Scientist: The target is a GT2 family glycosyltransferase from Dokdonia: MLSILVPTYNYNIYPLIATIHEQLEAIAIPFEIIVSDDQSSLYTEENKEVNVFSHTKYLFQKQNLGRTKNREVLATTATYDWLLFLDADVVPATSSFIQNYIDELQQDIDVIYGGVSYQEKSPDSSTYLRWYYGKHRESQSIKKRLQQPCFIISQNLLIKKDFFLKANVSTENRYGLDNLFSHQLKVLNARIKHINNPIIHLGLEENTVFLKKTIEAVETTVYYEQKELMECTLSNLQKSYCLLEKRKITGLFLRLVTPFKKRIEKKLLSSSPSLFLFDIYKLHHYASLKKRVDA

The starting design is an 82-residue minibinder: SLRRRIRRLRARVENAKTKDELFALLLELFVFFFRVVAALERLERRSGSPRDRRRRRRRRREIRRLFREVARVYQEALARLS

Computed backbone of the complex, before any changes:
Amino acid sequence: MLSILVPTYNYNIYPLIATIHEQLEAIAIPFEIIVSDDQSSLYTEENKEVNVFSHTKYLFQKQNLGRTKNREVLATTATYDWLLFLDADVVPATSSFIQNYIDELQQDIDVIYGGVSYQEKSPDSSTYLRWYYGKHRESQSIKKRLQQPCFIISQNLLIKKDFFLKANVSTENRYGLDNLFSHQLKVLNARIKHINNPIIHLGLEENTVFLKKTIEAVETTVYYEQKELMECTLSNLQKSYCLLEKRKITGLFLRLVTPFKKRIEKKLLSSSPSLFLFDIYKLHHYASLKKRVDA
Amino acid sequence: SLRRRIRRLRARVENAKTKDELFALLLELFVFFFRVVAALERLERRSGSPRDRRRRRRRRREIRRLFREVARVYQEALARLS
Repeated sequence: MLSILVPTYNYNIYPLIATIHEQLEAIAIPFEIIVSDDQSSLYTEENKEVNVFSHTKYLFQKQNLGRTKNREVLATTATYDWLLFLDADVVPATSSFIQNYIDELQQDIDVIYGGVSYQEKSPDSSTYLRWYYGKHRESQSIKKRLQQPCFIISQNLLIKKDFFLKANVSTENRYGLDNLFSHQLKVLNARIKHINNPIIHLGLEENTVFLKKTIEAVETTVYYEQKELMECTLSNLQKSYCLLEKRKITGLFLRLVTPFKKRIEKKLLSSSPSLFLFDIYKLHHYASLKKRVDA
Repeated sequence: SLRRRIRRLRARVENAKTKDELFALLLELFVFFFRVVAALERLERRSGSPRDRRRRRRRRREIRRLFREVARVYQEALARLS
């Protein structure tokens, strides 16, 4: 009784689907796998081959929707009440991945989040920042996740269909919508179970691309704060800004950091980036935006 | 003590000879600042007598004043080295 939903863009998902299908065949439950291709120009012939797997279908979208809208299309297409969202660029960490989720299903739970993980061996320097950030900030123990339980990553998310559709309040094509989704889980008082059932995230972006997307995510947060769709004290970034404001030193922070912005960027793109500087870089951009929009 | 650490940091900022030294001190400043703010937030969550609340307010004002002084010295050093 499980719909596996995979939004896909320019990635070879055949190995993922083969792995997931093999695990599902070993379990006597009704299932479906739906792959929704967001107008890829690469791997379309390889990806169409997933149609050979039972209860599996590959859909090619008529226009590029963006990942969040594509997930909504997948959710409305799904026939089962439990939806497992997997991004195209992940693999299950274990051969029991599906069984581990099935074992945790409960009527009084809305969301089950298995977590994310990264390879142990560091990658080449050009993608090091993404891996370093993910390994230290996204791969979190259950104990640490329970400190802020509404924060999930949609790369690996088991959720009831009706709850997903309520929480997915914006399908605008913007990077960083997981923060808005996590906010909606909090506002809706989602009953979230955190388990140790991770995927391994394989899609490591180039350092400059990741840094740019990080800034776009900050901009998305401010955008939805202004639309009153996101509270301004949910994330650690937002809380840090509130502390600067509470202590009346935001302007001072900006004046101190601005002269070194390029030096910070250089360090983040180096072979030995600092995650503390990463936090300062994000906070600097967030505070700059907040000063403009609150003026 | 907290006051002693802030004064030490201020002196190092005043004596900085290069922008690289100021950059390293900026990192130390913000690590220290956020640790102090976290400690103050924990203390503010505790209930207490009016005397305890007044003591906490005085401590917060003193710490803020000290950080603003370090920041002023920092900006002067940056202008000097520019």

How does it sit?

Colleague: Its second and third helices lie against a mostly helical patch of the target, whose residues here are all numbered above 200. Binder F23, L27, F30 and Y74 cover a hydrophobic surface including L256, F260, F276 and L277. Binder D20 pairs with R263, and E41 and E44 with K246 and R247. All structures and binding effects here are computed, with none tested by experiment.

Scientist: Does F33W/L40I/E44I make it a weaker binder?

Colleague: Yes, it is predicted to be weaker. In helix 2, F33 touches L244 and I249, L40 touches R247, and E44 forms salt bridges. The mutant has no reliable pose. Losing the acid may matter, but the swaps cannot be judged separately.

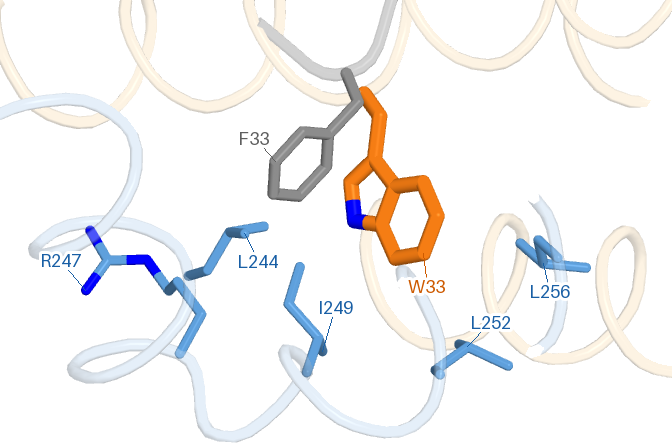
F33W near target L244, R247, I249, L252 and L256, with the old side chain gray, the new one orange and target residues blue. Throughout, dashed lines are the polar contacts of just the one model drawn; the description keeps to bonds found in a majority of the models.

Scientist: Would D20Y/L26V/L78P leave binding unaffected?

Colleague: No, predicted binding drops, and the binder's placement becomes uncertain. The swaps remove the acid paired with R263, shorten the side chain against L256, and put a helix-disrupting proline beside P259 and F260. Any could contribute.

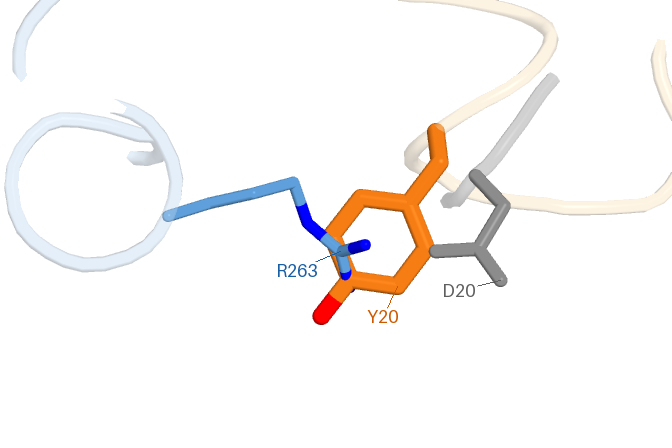
D20Y, laid onto the earlier pose, near target R263.

Scientist: Does the L78K mutant hold on more tightly?

Colleague: Seemingly not; its modelled grip loosens. L78, in helix 3, rests on P259 and F260, while lysine yields no dependable pose. That nonpolar spot probably suits a charge poorly.

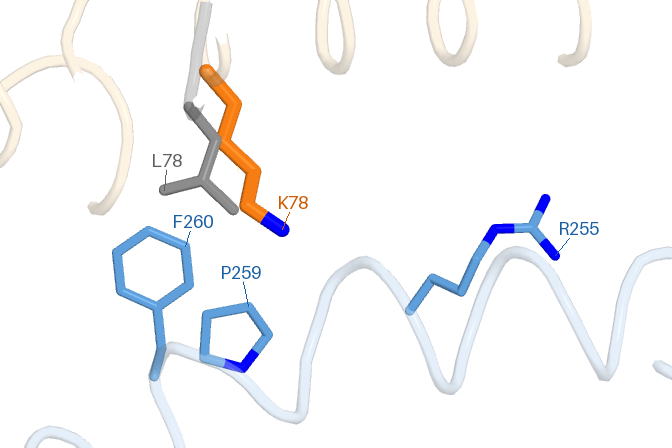
L78K near target R255, P259 and F260.

Scientist: Does K19M reduce the binder's hold?

Colleague: No, the predicted hold is about the same. K19, in helix 2, only grazes F260. Methionine settles against it without evident benefit, so the starting design remains our reference, the best so far.

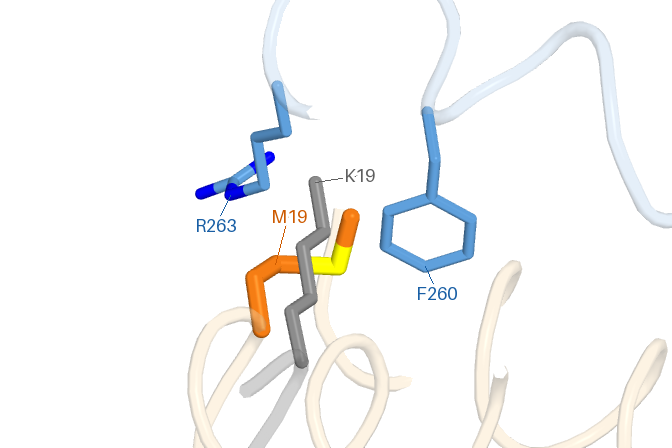
K19M near target F260 and R263.

Scientist: Is V31R deleterious to binding?

Colleague: No, it is predicted to be highly advantageous, and this mutant becomes the reference. Both valine and arginine lie against F276 from helix 2. Arginine can interact favorably with aromatic rings, but the contacts alone don't explain so large a gain.

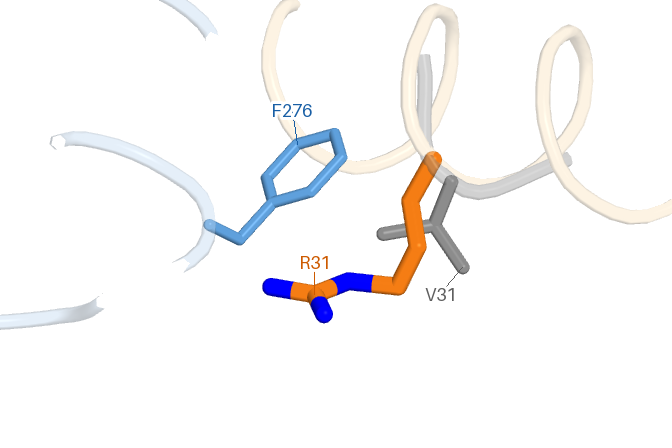
V31R near target F276.

Scientist: Does adding L27D weaken binding?

Colleague: Yes, predicted binding is far weaker. L27, in helix 2, leans on L277, and the mutant cannot be placed with confidence. In this reference, a short, charged side chain is presumably costly beside that hydrophobic surface.

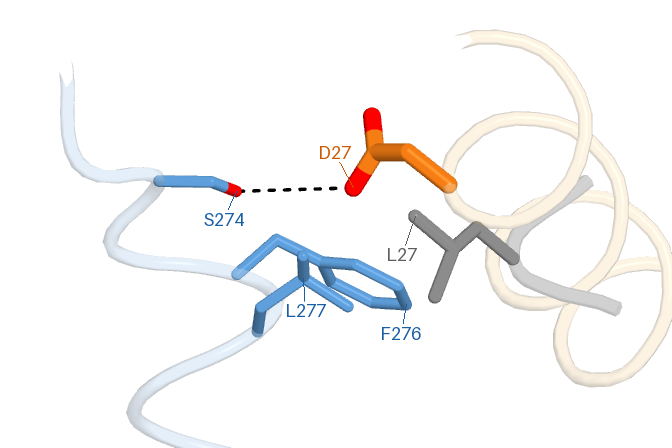
L27D near target S274, F276 and L277.

Scientist: Is it true that L26M would leave binding unaffected?

Colleague: No, binding is expected to rise, and the swap joins V31R in the reference. Leucine touches L256, V257 and F260, whereas methionine keeps only F260. Its flexibility may ease the fit, though the contacts offer no clear explanation.

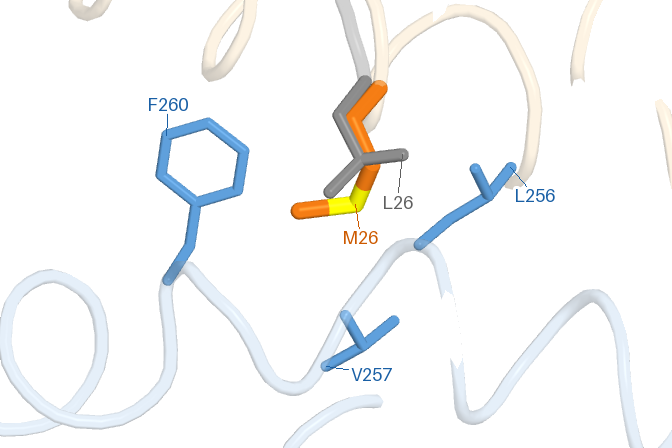
L26M near target L256, V257 and F260.

Scientist: Does the A71V mutant grip more tightly?

Colleague: Seemingly not; its computed grip loosens greatly. A71, in helix 3, sits against L252 and L256. Valine keeps only L252, and binder F34 loses L244 and L283. The added bulk may shift how this reference seats itself.

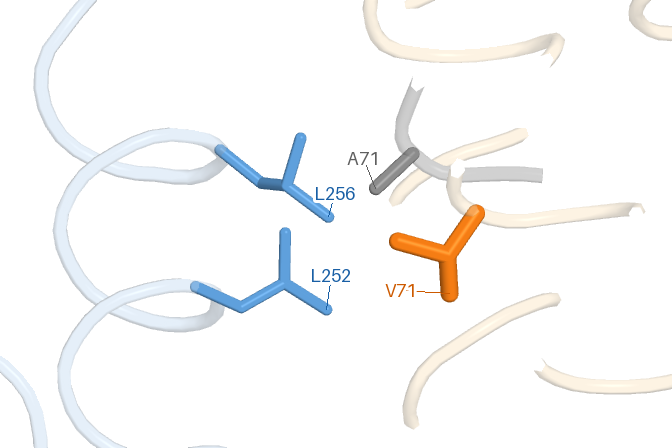
A71V near target L252 and L256.

Scientist: Does R60Q lessen the hold on the target?

Colleague: No, the modelled hold is essentially unaffected. Glutamine in helix 3 removes a positive charge near R247 while still touching that residue, and binder M26 gains L256. The repulsion apparently costs little, and the reference keeps R60.

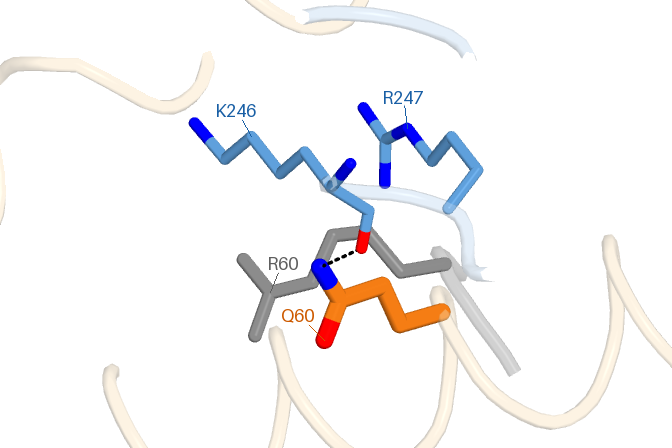
R60Q near target K246 and R247.

Scientist: Is F30E harmful to binding?

Colleague: Yes, severely so in the prediction. F30, in helix 2, presses on F253 and L256, and glutamate leaves no trustworthy pose. Burying a charge in the hydrophobic middle of the site is the likely problem.

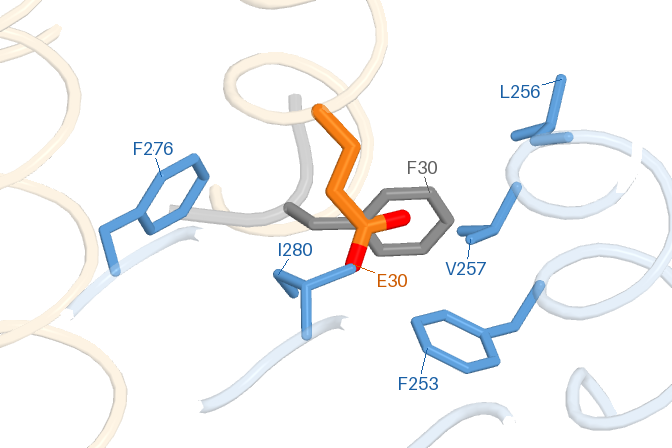
F30E near target F253, L256, V257, F276 and I280.

Scientist: Does F30L make it a weaker binder?

Colleague: No, a stronger one by prediction, and the reference takes it on. Leucine keeps F253, gives up L256 and reaches V257, F276 and I280. Elsewhere, binder M26 gains L256 and R64 gains I249, though some contacts go, including L27's with F276. A smaller hydrophobic side chain seems to nestle better here.

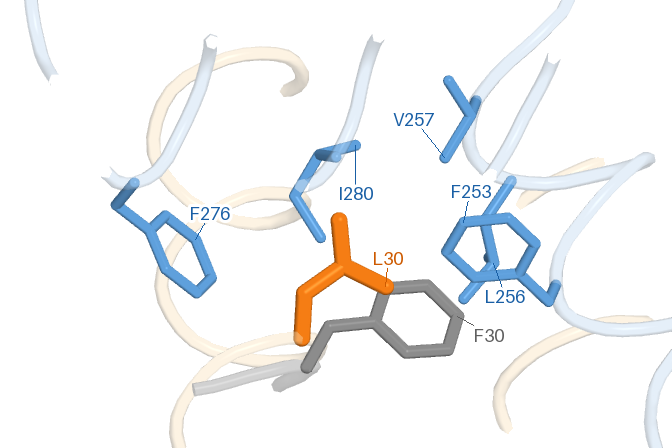
F30L near target F253, L256, V257, F276 and I280.

Scientist: Would F67A leave binding as it is?

Colleague: No, computed binding falls sharply. F67, in helix 3, only brushes L252, and alanine makes no lasting target contact. Yet binder L22, F23 and M26 lose F260, I264 and L256 respectively, while other contacts form. The ring may brace the binder's helices.

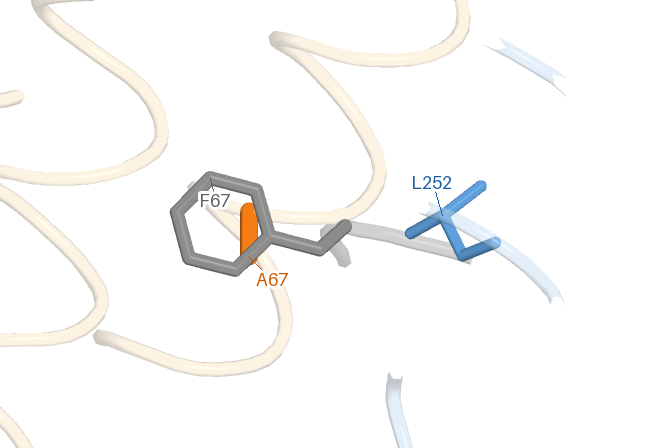
F67A near target L252.

Scientist: Does the L27D/L40N/A71V mutant hold on more tightly?

Colleague: Seemingly yes; its predicted grip tightens, and all three swaps enter the reference. D27 touches F276 where leucine touched L277. N40 lies against R247 and hydrogen bonds to it, where leucine only skimmed it. V71 adds L256 to L252. Binder L30 also gains L256, while E44 loses its bridge to K246 and R68 its hydrogen bond to the K248 backbone.

L27D and A71V each did far worse alone, but in references that lacked F30L. The changed background or the accompanying swaps may accommodate them, and no single swap can take the credit.

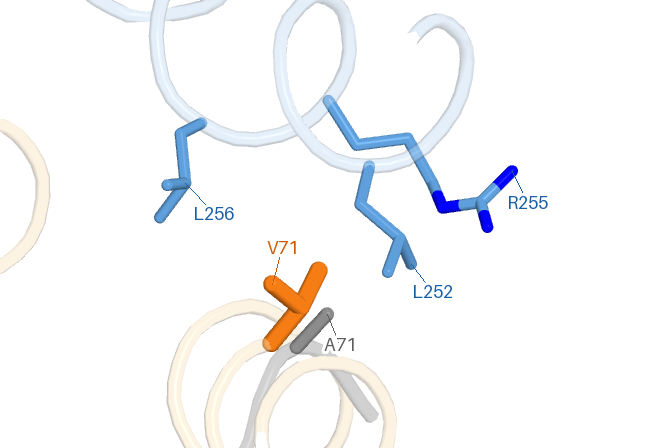
A71V near target L252, R255 and L256.

Scientist: Does R46A reduce the hold?

Colleague: Yes, the predicted hold is reduced. Neither side chain at this helix 2 position steadily touches the target. Contacts shift elsewhere, including loss of the bridge from binder D20 to R263, so the effect looks indirect and its cause is unclear.

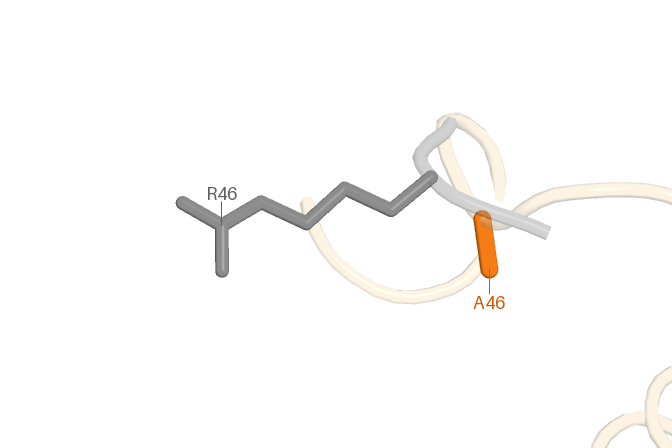
R46A, with the old binder laid onto the new pose.

Scientist: Is E44D deleterious?

Colleague: No, it is predicted to be neutral. The shorter acid still pairs with R247, which may be enough, although binder N40 loses its contacts there and E41 no longer rests against that arginine. The reference keeps E44.

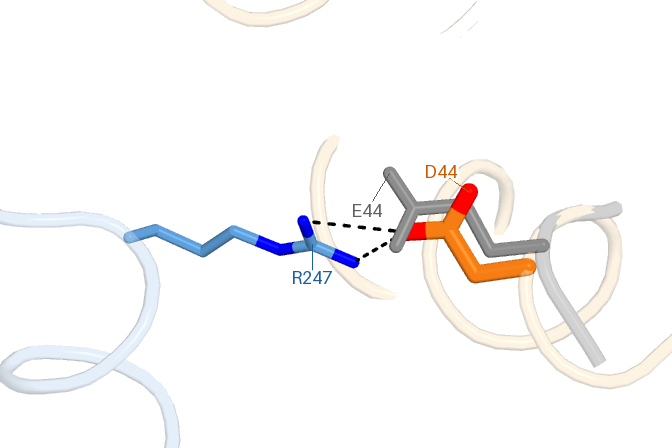
E44D near target R247.

Scientist: Does I63F/Y74F/Q75E weaken binding?

Colleague: No, modelled binding is about unchanged, so the reference stays. In helix 3, position 63 trades a glancing contact with R247 for one with I249. F74 still covers L256 and F260 but lacks tyrosine's hydrogen bond to the L256 backbone. E75 turns a contact with R255 into a salt bridge. These gains and losses, with others elsewhere, may cancel.

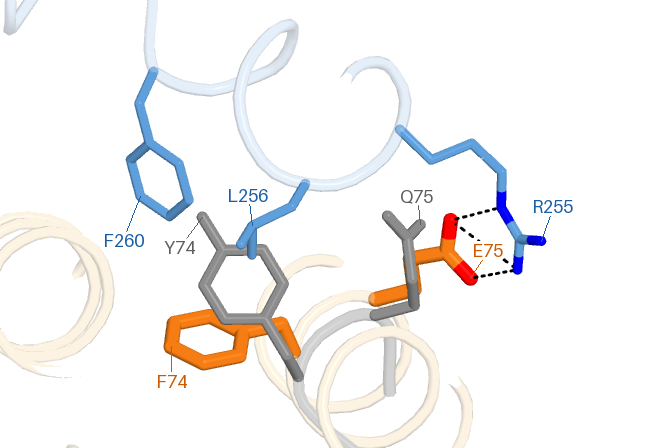
Y74F and Q75E near target R255, L256 and F260.

Scientist: Which design is best overall?

Colleague: The one carrying L26M/L27D/F30L/V31R/L40N/A71V. It has a confidently modelled interface and is predicted to bind far better than the start.

Its sequence is: SLRRRIRRLRARVENAKTKDELFALMDELLRFFFRVVAANERLERRSGSPRDRRRRRRRRREIRRLFREVVRVYQEALARLS

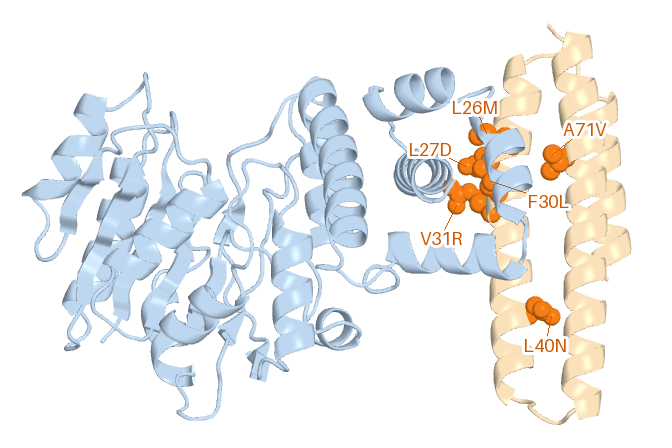
The whole final complex, with the target pale blue, the binder pale orange and side chains that differ from the start as orange spheres.

Scientist: What does this target want from a binder?

Colleague: The predictions favor a hydrophobic center with polar partners for the basic rim. Binder F23, M26, L30, F34, Y74 and L78 cover the surface around target F253, L256, F260 and I280. Single swaps support arginine at 31 against F276, methionine at 26 and leucine at 30. At the rim, acids at 20, 41 and 44 meet R263, K246 and R247, and either acid serves at 44. D27, N40 and V71 are supported only as a set, in the background containing L30.

The predictions argue against glutamate at 30, lysine at 78, and trimming F67 or R46 to alanine, however little those two touch the target.